# Mutating a minibinder against an HxlR-type helix-turn-helix protein

The binder covered a surface made of helices, strands and loops on a bacterial HTH HxlR-type domain-containing protein. This surface mixed leucines and tyrosines with polar and charged side chains.

Target sequence: MKLRKEYTCPLEFIHDILRGKWKTVIMWQIYYRKNPSLSQLQKDIKGISQKILLEQLNELLEYKLVSKEKSLGYPLNVQYYITNDKGMKVIEALKIYQKLGEIYLDELKSISK

Starting binder, 63 residues: SIEEFKERVERIFEENKGSENGKEPLSDFLYDFMLDFLPGASDEEFDEAFEIVESLLAKLANS

Predicted structure:
């Protein structure tokens, strides 16, 4: 992902980092599922392709919003976690978005009937 | 380089394809190796690396 040379405000920078359909959903699943593997993320996020998951996860790793931990020994297990500072700041904002999303989804179910 | 990535990921695959641990740990390992090897890769290099891993994992589905 290419960054801009100039930004109007810091919010634009965060918007660019979190750009894409899936980045916030990936971060939420890592948080909610408590350090999933890649295979668990793929299964848990409906409609995401493996390639898109890797692309967007790679960007989250690059900007230190997510990190990974590898087990020692065989088989090698890789688990993903939200970083304590930067990643958790995003999670706190996403908690608010989750509540708003629930309101809208409930409204859509009422309208569809 | 993408050639070096291919050689190393093929070695990982050959060394682990017969494991009794199942296919998911190996697939996670290969994708993780891809994520570690290509920081700052171009879109074209990412696509090539992904296709290499996918071709290896397709072999597991047939064995």
């Amino acid at each position: 992902m290419k960054l801009r040379k100039e930004y109007t405000c810091p919010l634009e920078f965060i918007h660019d980092i979190l750009r894409g359909k899936w980045k916030t959903v990936i971060m939420w699943q890592i948080y909610y599922r408590k350090n999933p593997s890649l295979s668990q993320l793929q299964k848990d996020i409906k409609g995401i392709s493996q390639k898109i998951l890797l692309e967007q996860l790679n960007e989250l790793l690059e900007y230190k919003l997510v990190s990974k931990e590898k087990s020692l020994g065989y088989p090698l297990n890789v688990q993903y976690y939200i970083t304590n500072d930067k990643g958790m700041k995003v999670i706190e904002a996403l908690k608010i978005y989750q509540k708003l999303g629930e309101i809208y989804l409930d409204e859509l179910k009422s309208i569809s009937k | 380089s993408i050639e070096e990535f291919k050689e190393r990921v093929e070695r990982i695959f050959e060394e682990n394809k017969g494991s009794e641990n199942g296919k998911e740990p190996l697939s996670d390992f290969l994708y993780d190796f891809m994520l570690d090897f290509l920081p700052g890769a171009s879109d074209e290099e990412f696509d090539e690396a992904f296709e290499i891993v996918e071709s290896l994992l397709a072999k597991l589905a047939n064995s």

All structures and effects on binding described here were computed, not measured. Each mutant was built on the best design so far, called the parent, and compared with it.

## D32S

Swapping in D32S was predicted to make the binder stronger. In the binder's second helix, D32 had formed salt bridges with target K68 and K70. Serine gave these up, hydrogen-bonded to K68 through both side chain and backbone, and kept the packing against target V78. Its smaller size may have let the helix settle against the target's strands, while binder D36 still supplied a negative charge. This mutant became the parent.

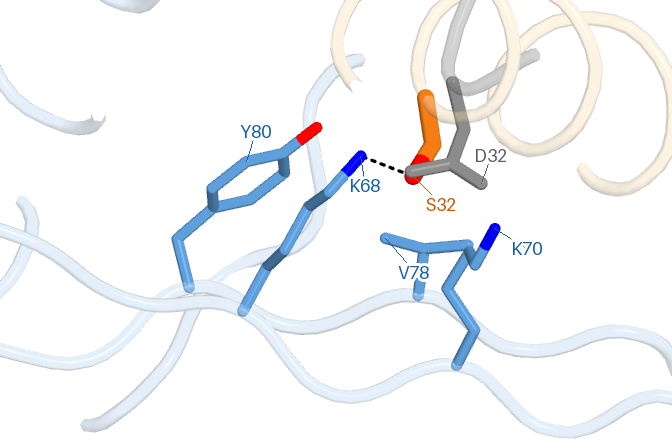
D32S beside target K68, K70, V78 and Y80, with the old side chain gray, the new one orange and target residues blue. These views use one predicted model apiece and draw its polar contacts as dashes; the text goes by what most predictions agree on, which may be fewer bonds.

## D28R, F29H and L35E

The predicted consequence of D28R, F29H and L35E was greatly weakened binding. In the parent's second helix, D28 had hydrogen-bonded to target S39, F29 had rested on target K70 and L76, and L35 had nestled among target L54, N58, L61 and Y80. The mutant could not be placed reliably on the target. Burying a charge at 35 was a plausible cost, but any of the mutations could have contributed.

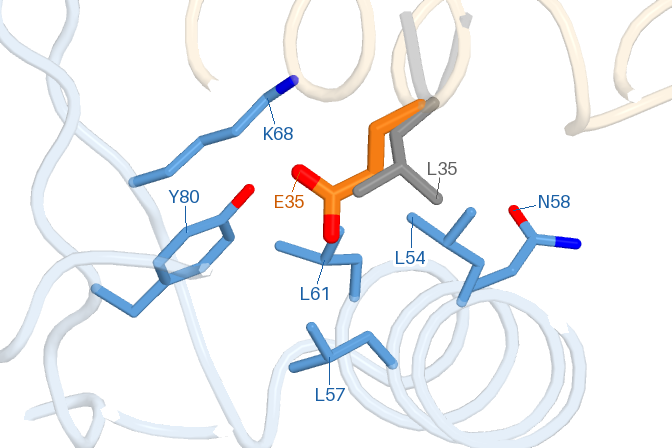
L35E, laid onto the parent's pose, near target L54, N58, L61 and Y80.

## S19L, P25Y and S32M

For the S19L, P25Y and S32M mutant, modelled binding fell far below the parent's. Loop residue 19 lost its faint contact with target Y74, and Y25 lay against target L76 as proline had. M32 packed on target K68 and V78 without serine's hydrogen bonds. A long, nonpolar side chain may have suited that spot poorly, though its effect was not isolated.

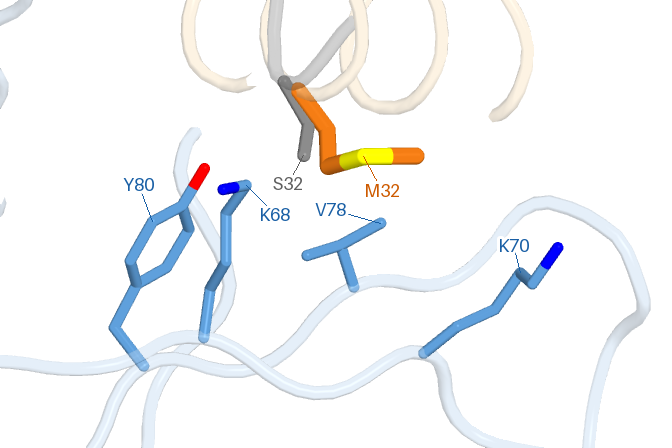
S32M beside target K68, K70, V78 and Y80.

## F50Y

Taken on its own, F50Y appeared neutral for predicted binding. This third-helix ring still lay against target K51 and L54, and its new hydroxyl hydrogen-bonded to target Q50. Such a bond often just replaces one made to water, which may explain why it added nothing. The parent was kept.

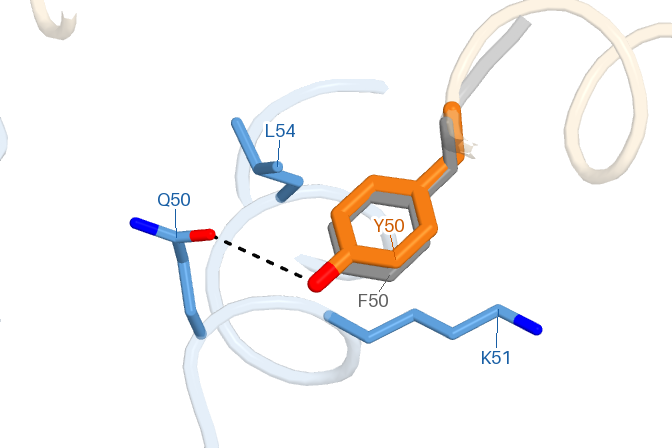
F50Y with target Q50, K51 and L54.

## N21L, L38E and F46R

Computed binding after N21L, L38E and F46R was much weaker. Loop residue 21 extended its reach from target P75 to Y74 and L76, while binder residue 38 lost a marginal contact with target N58. F46, in the third helix, had covered target K51, L54 and E55, whereas arginine only grazed N58. Binder S32 also lost its bonds to target K68. Removing the ring at 46 was a likely, but unproven, contributor.

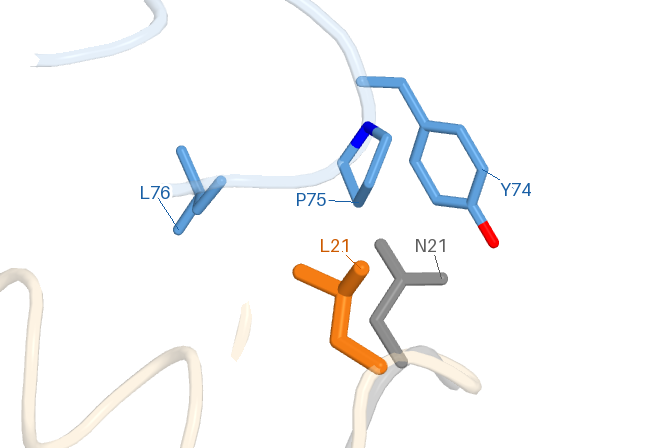
N21L beside target Y74, P75 and L76.

## S19G, F33G and L35F

Introducing S19G, F33G and L35F was expected to leave a weaker binder. G19 made no lasting contact, and G33 only brushed target K68. Of the target residues that had surrounded L35, phenylalanine kept N58 but lost L54, L61 and Y80. The ring may have fitted poorly, and glycine at 33 may also have loosened the second helix.

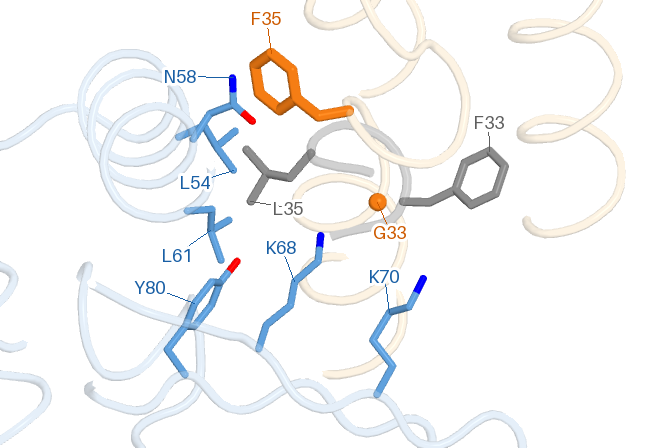
L35F and F33G with target L54, N58, L61, K68, K70 and Y80.

## F29Y, Y31R and D36E

F29Y, Y31R and D36E had the predicted consequence of sharply weakened binding. Y29 added packing on target V78 and a hydrogen bond to the backbone of target S71. R31 touched target L38, Q50 and L54 as tyrosine had, and E36 kept the salt bridges to target K68 and K70. Although binder S32 lost its side-chain bond to K68, the contacts hardly explained so large a drop. Placing arginine's charge against leucines was one possible cost.

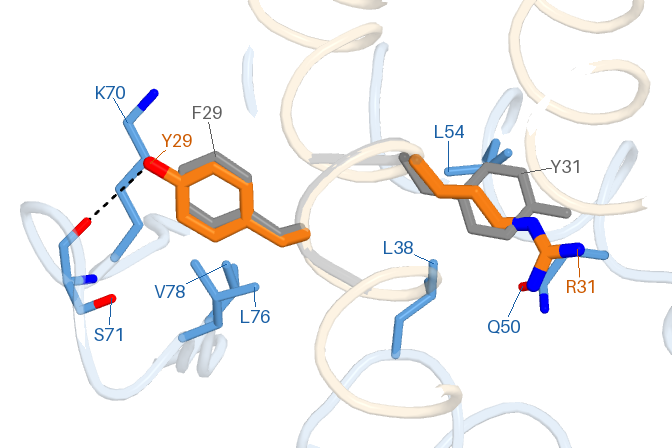
F29Y and Y31R among target L38, Q50, L54, K70, S71, L76 and V78.

## Y31L

When the Y31L mutant was examined, the prediction was a loss relative to the parent. Leucine reached the same target residues as tyrosine, L38, Q50 and L54, so the contacts did not explain the result. A flat ring may have covered this patch better in this parent.

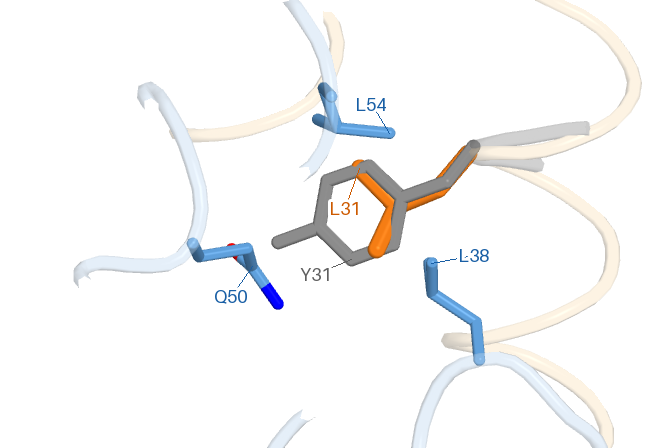
Y31L against target L38, Q50 and L54.

## L26V

By itself, L26V appeared to leave modelled binding unchanged. L26, in the second helix, had only skimmed target L76, and the shorter valine made no lasting contact. There was probably little to lose, and the parent was retained.

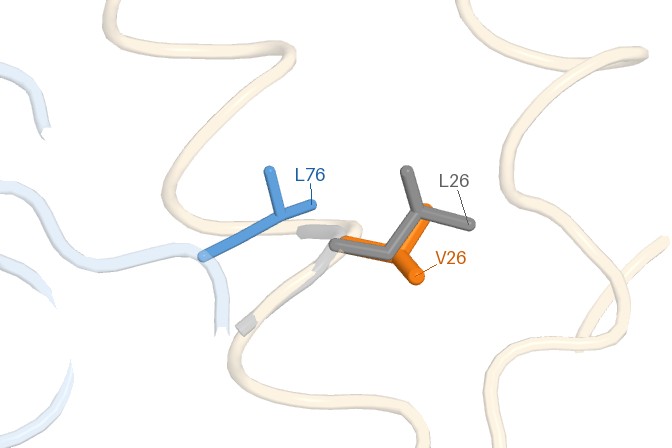
L26V near target L76.

## F33N

Predicted binding after F33N was weaker. Phenylalanine had only brushed target K68 and K70, whereas asparagine hydrogen-bonded to both. However, binder F29 lost target K70, S32 lost its side-chain bond to target K68, and L35 lost target L54. The new bonds may have come at the expense of the neighbors' fit, and asparagine is also a poor helix former.

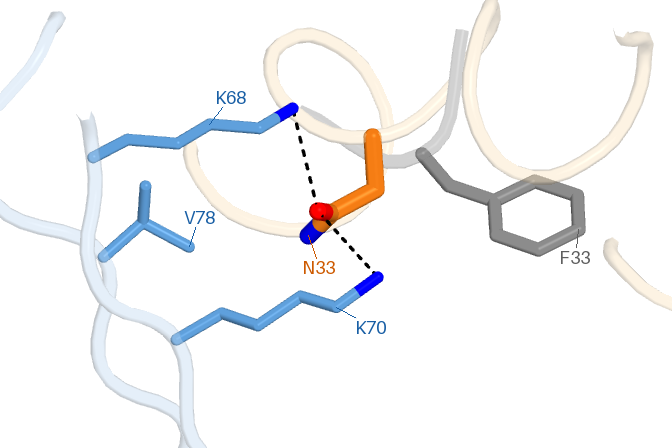
F33N with target K68, K70 and V78.

## F5M, N21Q and F33I

Swapping in F5M, N21Q and F33I gave a binder predicted to be stronger. Residue 5, in the first helix, stayed away from the target. N21 had packed only on target P75, while the longer glutamine lay along Y74, P75 and L76 and hydrogen-bonded to the L76 backbone. I33 settled against target K70, presumably on the lysine's hydrocarbon stem. Binder L26, D28 and F29 also gained packing. No single mutation could be credited, and all were carried into the new parent.

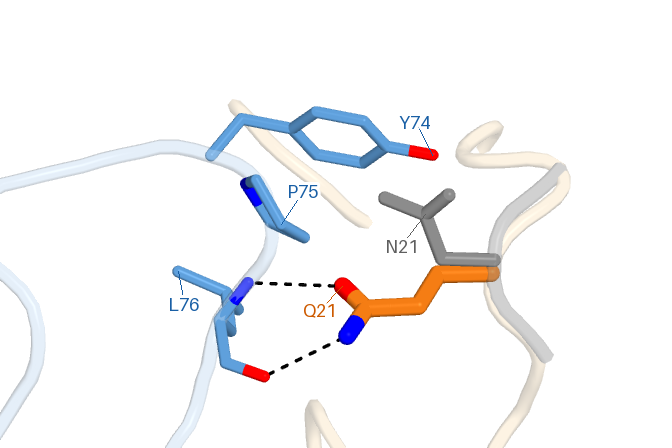
N21Q beside target Y74, P75 and L76.

## P25L, G40A and D47Q

The computed consequence of P25L, G40A and D47Q was much weaker binding. L25 packed on target P75, but binder Q21 lost its packing on target Y74 and P75, suggesting competition for that loop. Loop residue 40 lost a slight contact with target E62. In the third helix, Q47 replaced a salt bridge to target K51 with a hydrogen bond. Losing that charge, or altering the backbone preferences set by proline and glycine, could each have mattered.

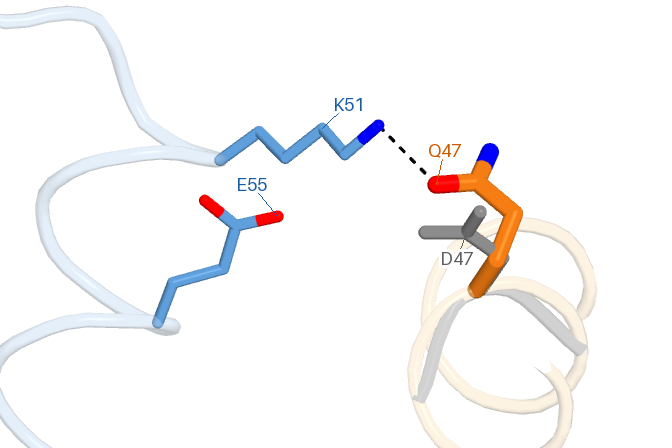
D47Q beside target K51 and E55.

## F29Y

For F29Y alone, the predicted result was parity with the parent. The ring kept its place on target K70, L76 and V78, and the hydroxyl reached the backbone of target S71. The packing shared by both rings probably mattered more than the extra bond. F29 was kept.

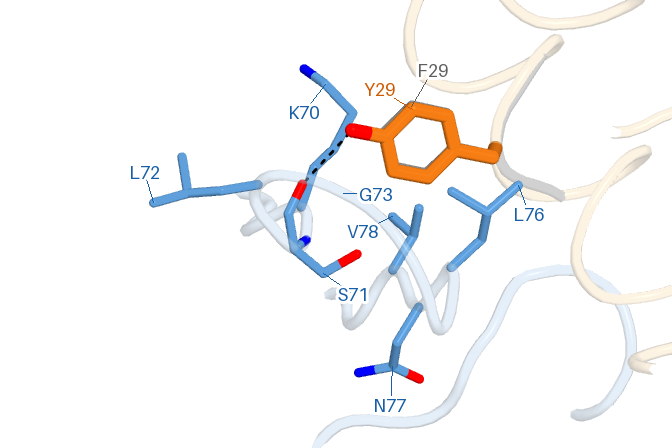
F29Y with target K70, S71, L76 and V78.

## F50Y in the later parent

Taken on its own, F50Y again looked neutral in the predictions. Tyrosine preserved the packing on target K51 and L54 and added a hydrogen bond to target Q50. Either ring seemed to serve in both parents, and F50 stayed.

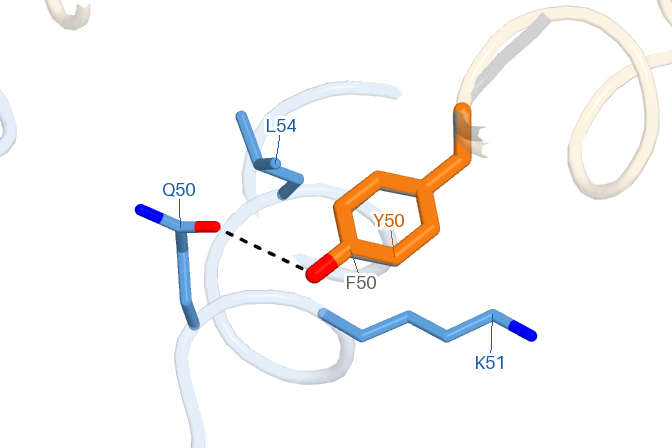
F50Y against target Q50, K51 and L54.

## M34V

Expected binding after M34V was about the same. Methionine had reached from the second helix to target L54, and valine did not. Binder S32 lost its bonds to target K68 and Y31 its bond to target Q50, while S19 and D28 gained bonds to target Y74 and S37. These changes may have offset one another. The mutation was not retained.

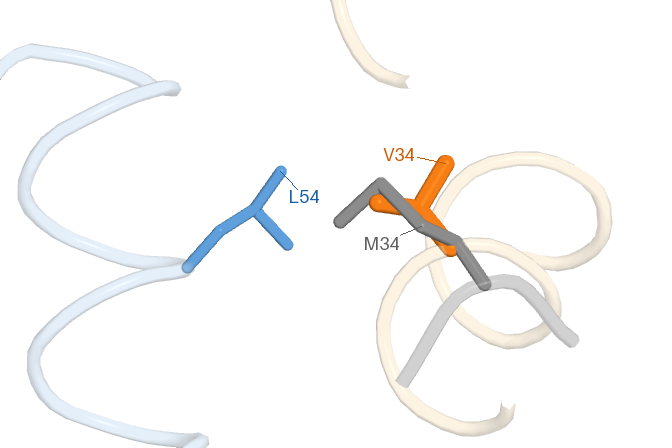
M34V near target L54.

## N16A

Swapping in N16A was predicted to leave an equally good binder. This first-helix residue had packed on target L76, whereas alanine just grazed target Y74. Binder Q21 and L26 also lost some packing on that loop, suggesting that these edge contacts were dispensable. The parent stood.

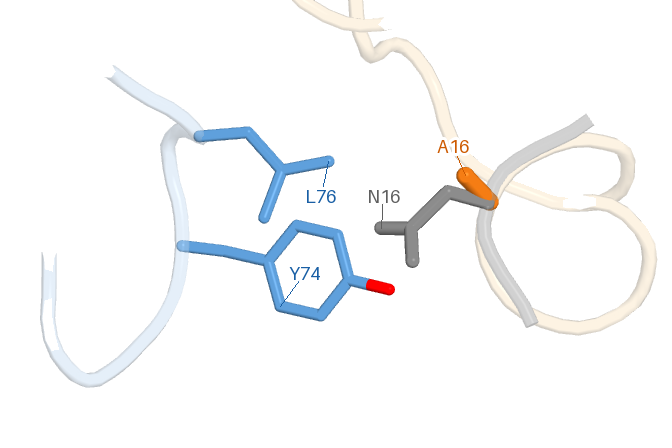
N16A near target Y74 and L76.

## F29Y, Y31L and P39L

The modelled consequence of F29Y, Y31L and P39L was preserved binding. Y29 again bonded to the backbone of target S71. L31 kept target L38 and L54 but lost Q50, to which tyrosine hydrogen-bonded in this parent. In the binder's loop, P39 had scarcely met target N58, while leucine packed on target L61 and E62. That packing may have offset a cost of Y31L, or this parent may simply have tolerated it better. None was carried forward.

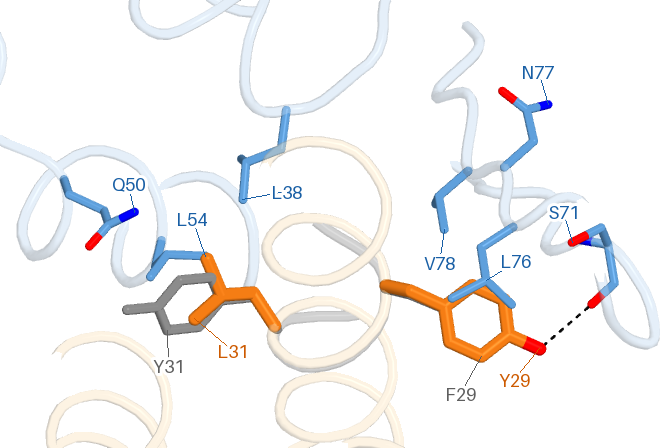
F29Y and Y31L with target L38, Q50, L54, S71, L76 and V78.

## Y31H

The Y31H mutant was predicted to bind on a par with the parent. Histidine lost both the packing and the hydrogen bond with target Q50 but stayed on target L38 and L54. Covering those leucines therefore seemed more important than reaching Q50. Y31 was kept.

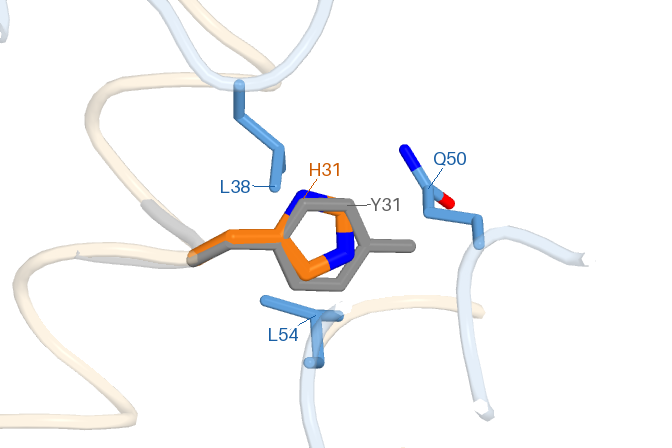
Y31H against target L38, Q50 and L54.

## D47E

On its own, D47E appeared to make no difference to computed binding. Glutamate kept the salt bridge to target K51 and no longer sat close to the like-charged target E55. That relief brought no evident gain, so D47 remained.

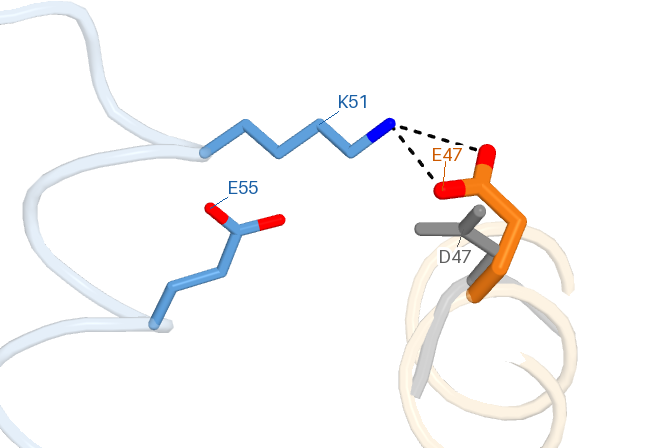
D47E beside target K51 and E55.

## The final design

The best design carried F5M, N21Q, D32S and F33I. It had a confidently modelled interface and was predicted to bind far better than the starting design.

Final sequence: SIEEMKERVERIFEENKGSEQGKEPLSDFLYSIMLDFLPGASDEEFDEAFEIVESLLAKLANS

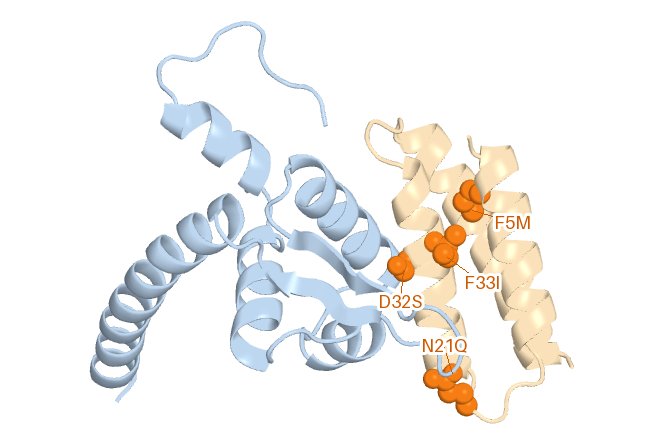
The final complex, with the target pale blue, the binder pale orange and side chains that differ from the start as orange spheres.

## What this target wants from a binder

The predictions favored nonpolar cover over the target's helices, centered on L54. Binder L35, F46 and F50 provided it, along with a ring at 31 that also lay on target L38. Tyrosine served equally at 50, as did histidine at 31.

At the target's strands and neighboring loop, they favored serine over aspartate at binder position 32, the only gain traced to a single mutation. Phenylalanine or tyrosine suited 29, against target K70, L76 and V78. Glutamine at 21 and isoleucine at 33 were favored as part of a group. Polar contacts in the best design also included binder D28 with target S39, E24 with target K43, D36 with target K68 and K70, and D47 with target K51, where glutamate did as well.

The predictions argued against asparagine at binder position 33 and, in the earlier parent, leucine at 31. Charges at 31, 35 or 46, methionine at 32, glycine at 33 and phenylalanine at 35 also warranted caution, though each appeared only alongside other mutations. Shortening binder residues 16, 26 or 34 made little difference, and an added hydrogen bond was not by itself enough to improve predicted binding.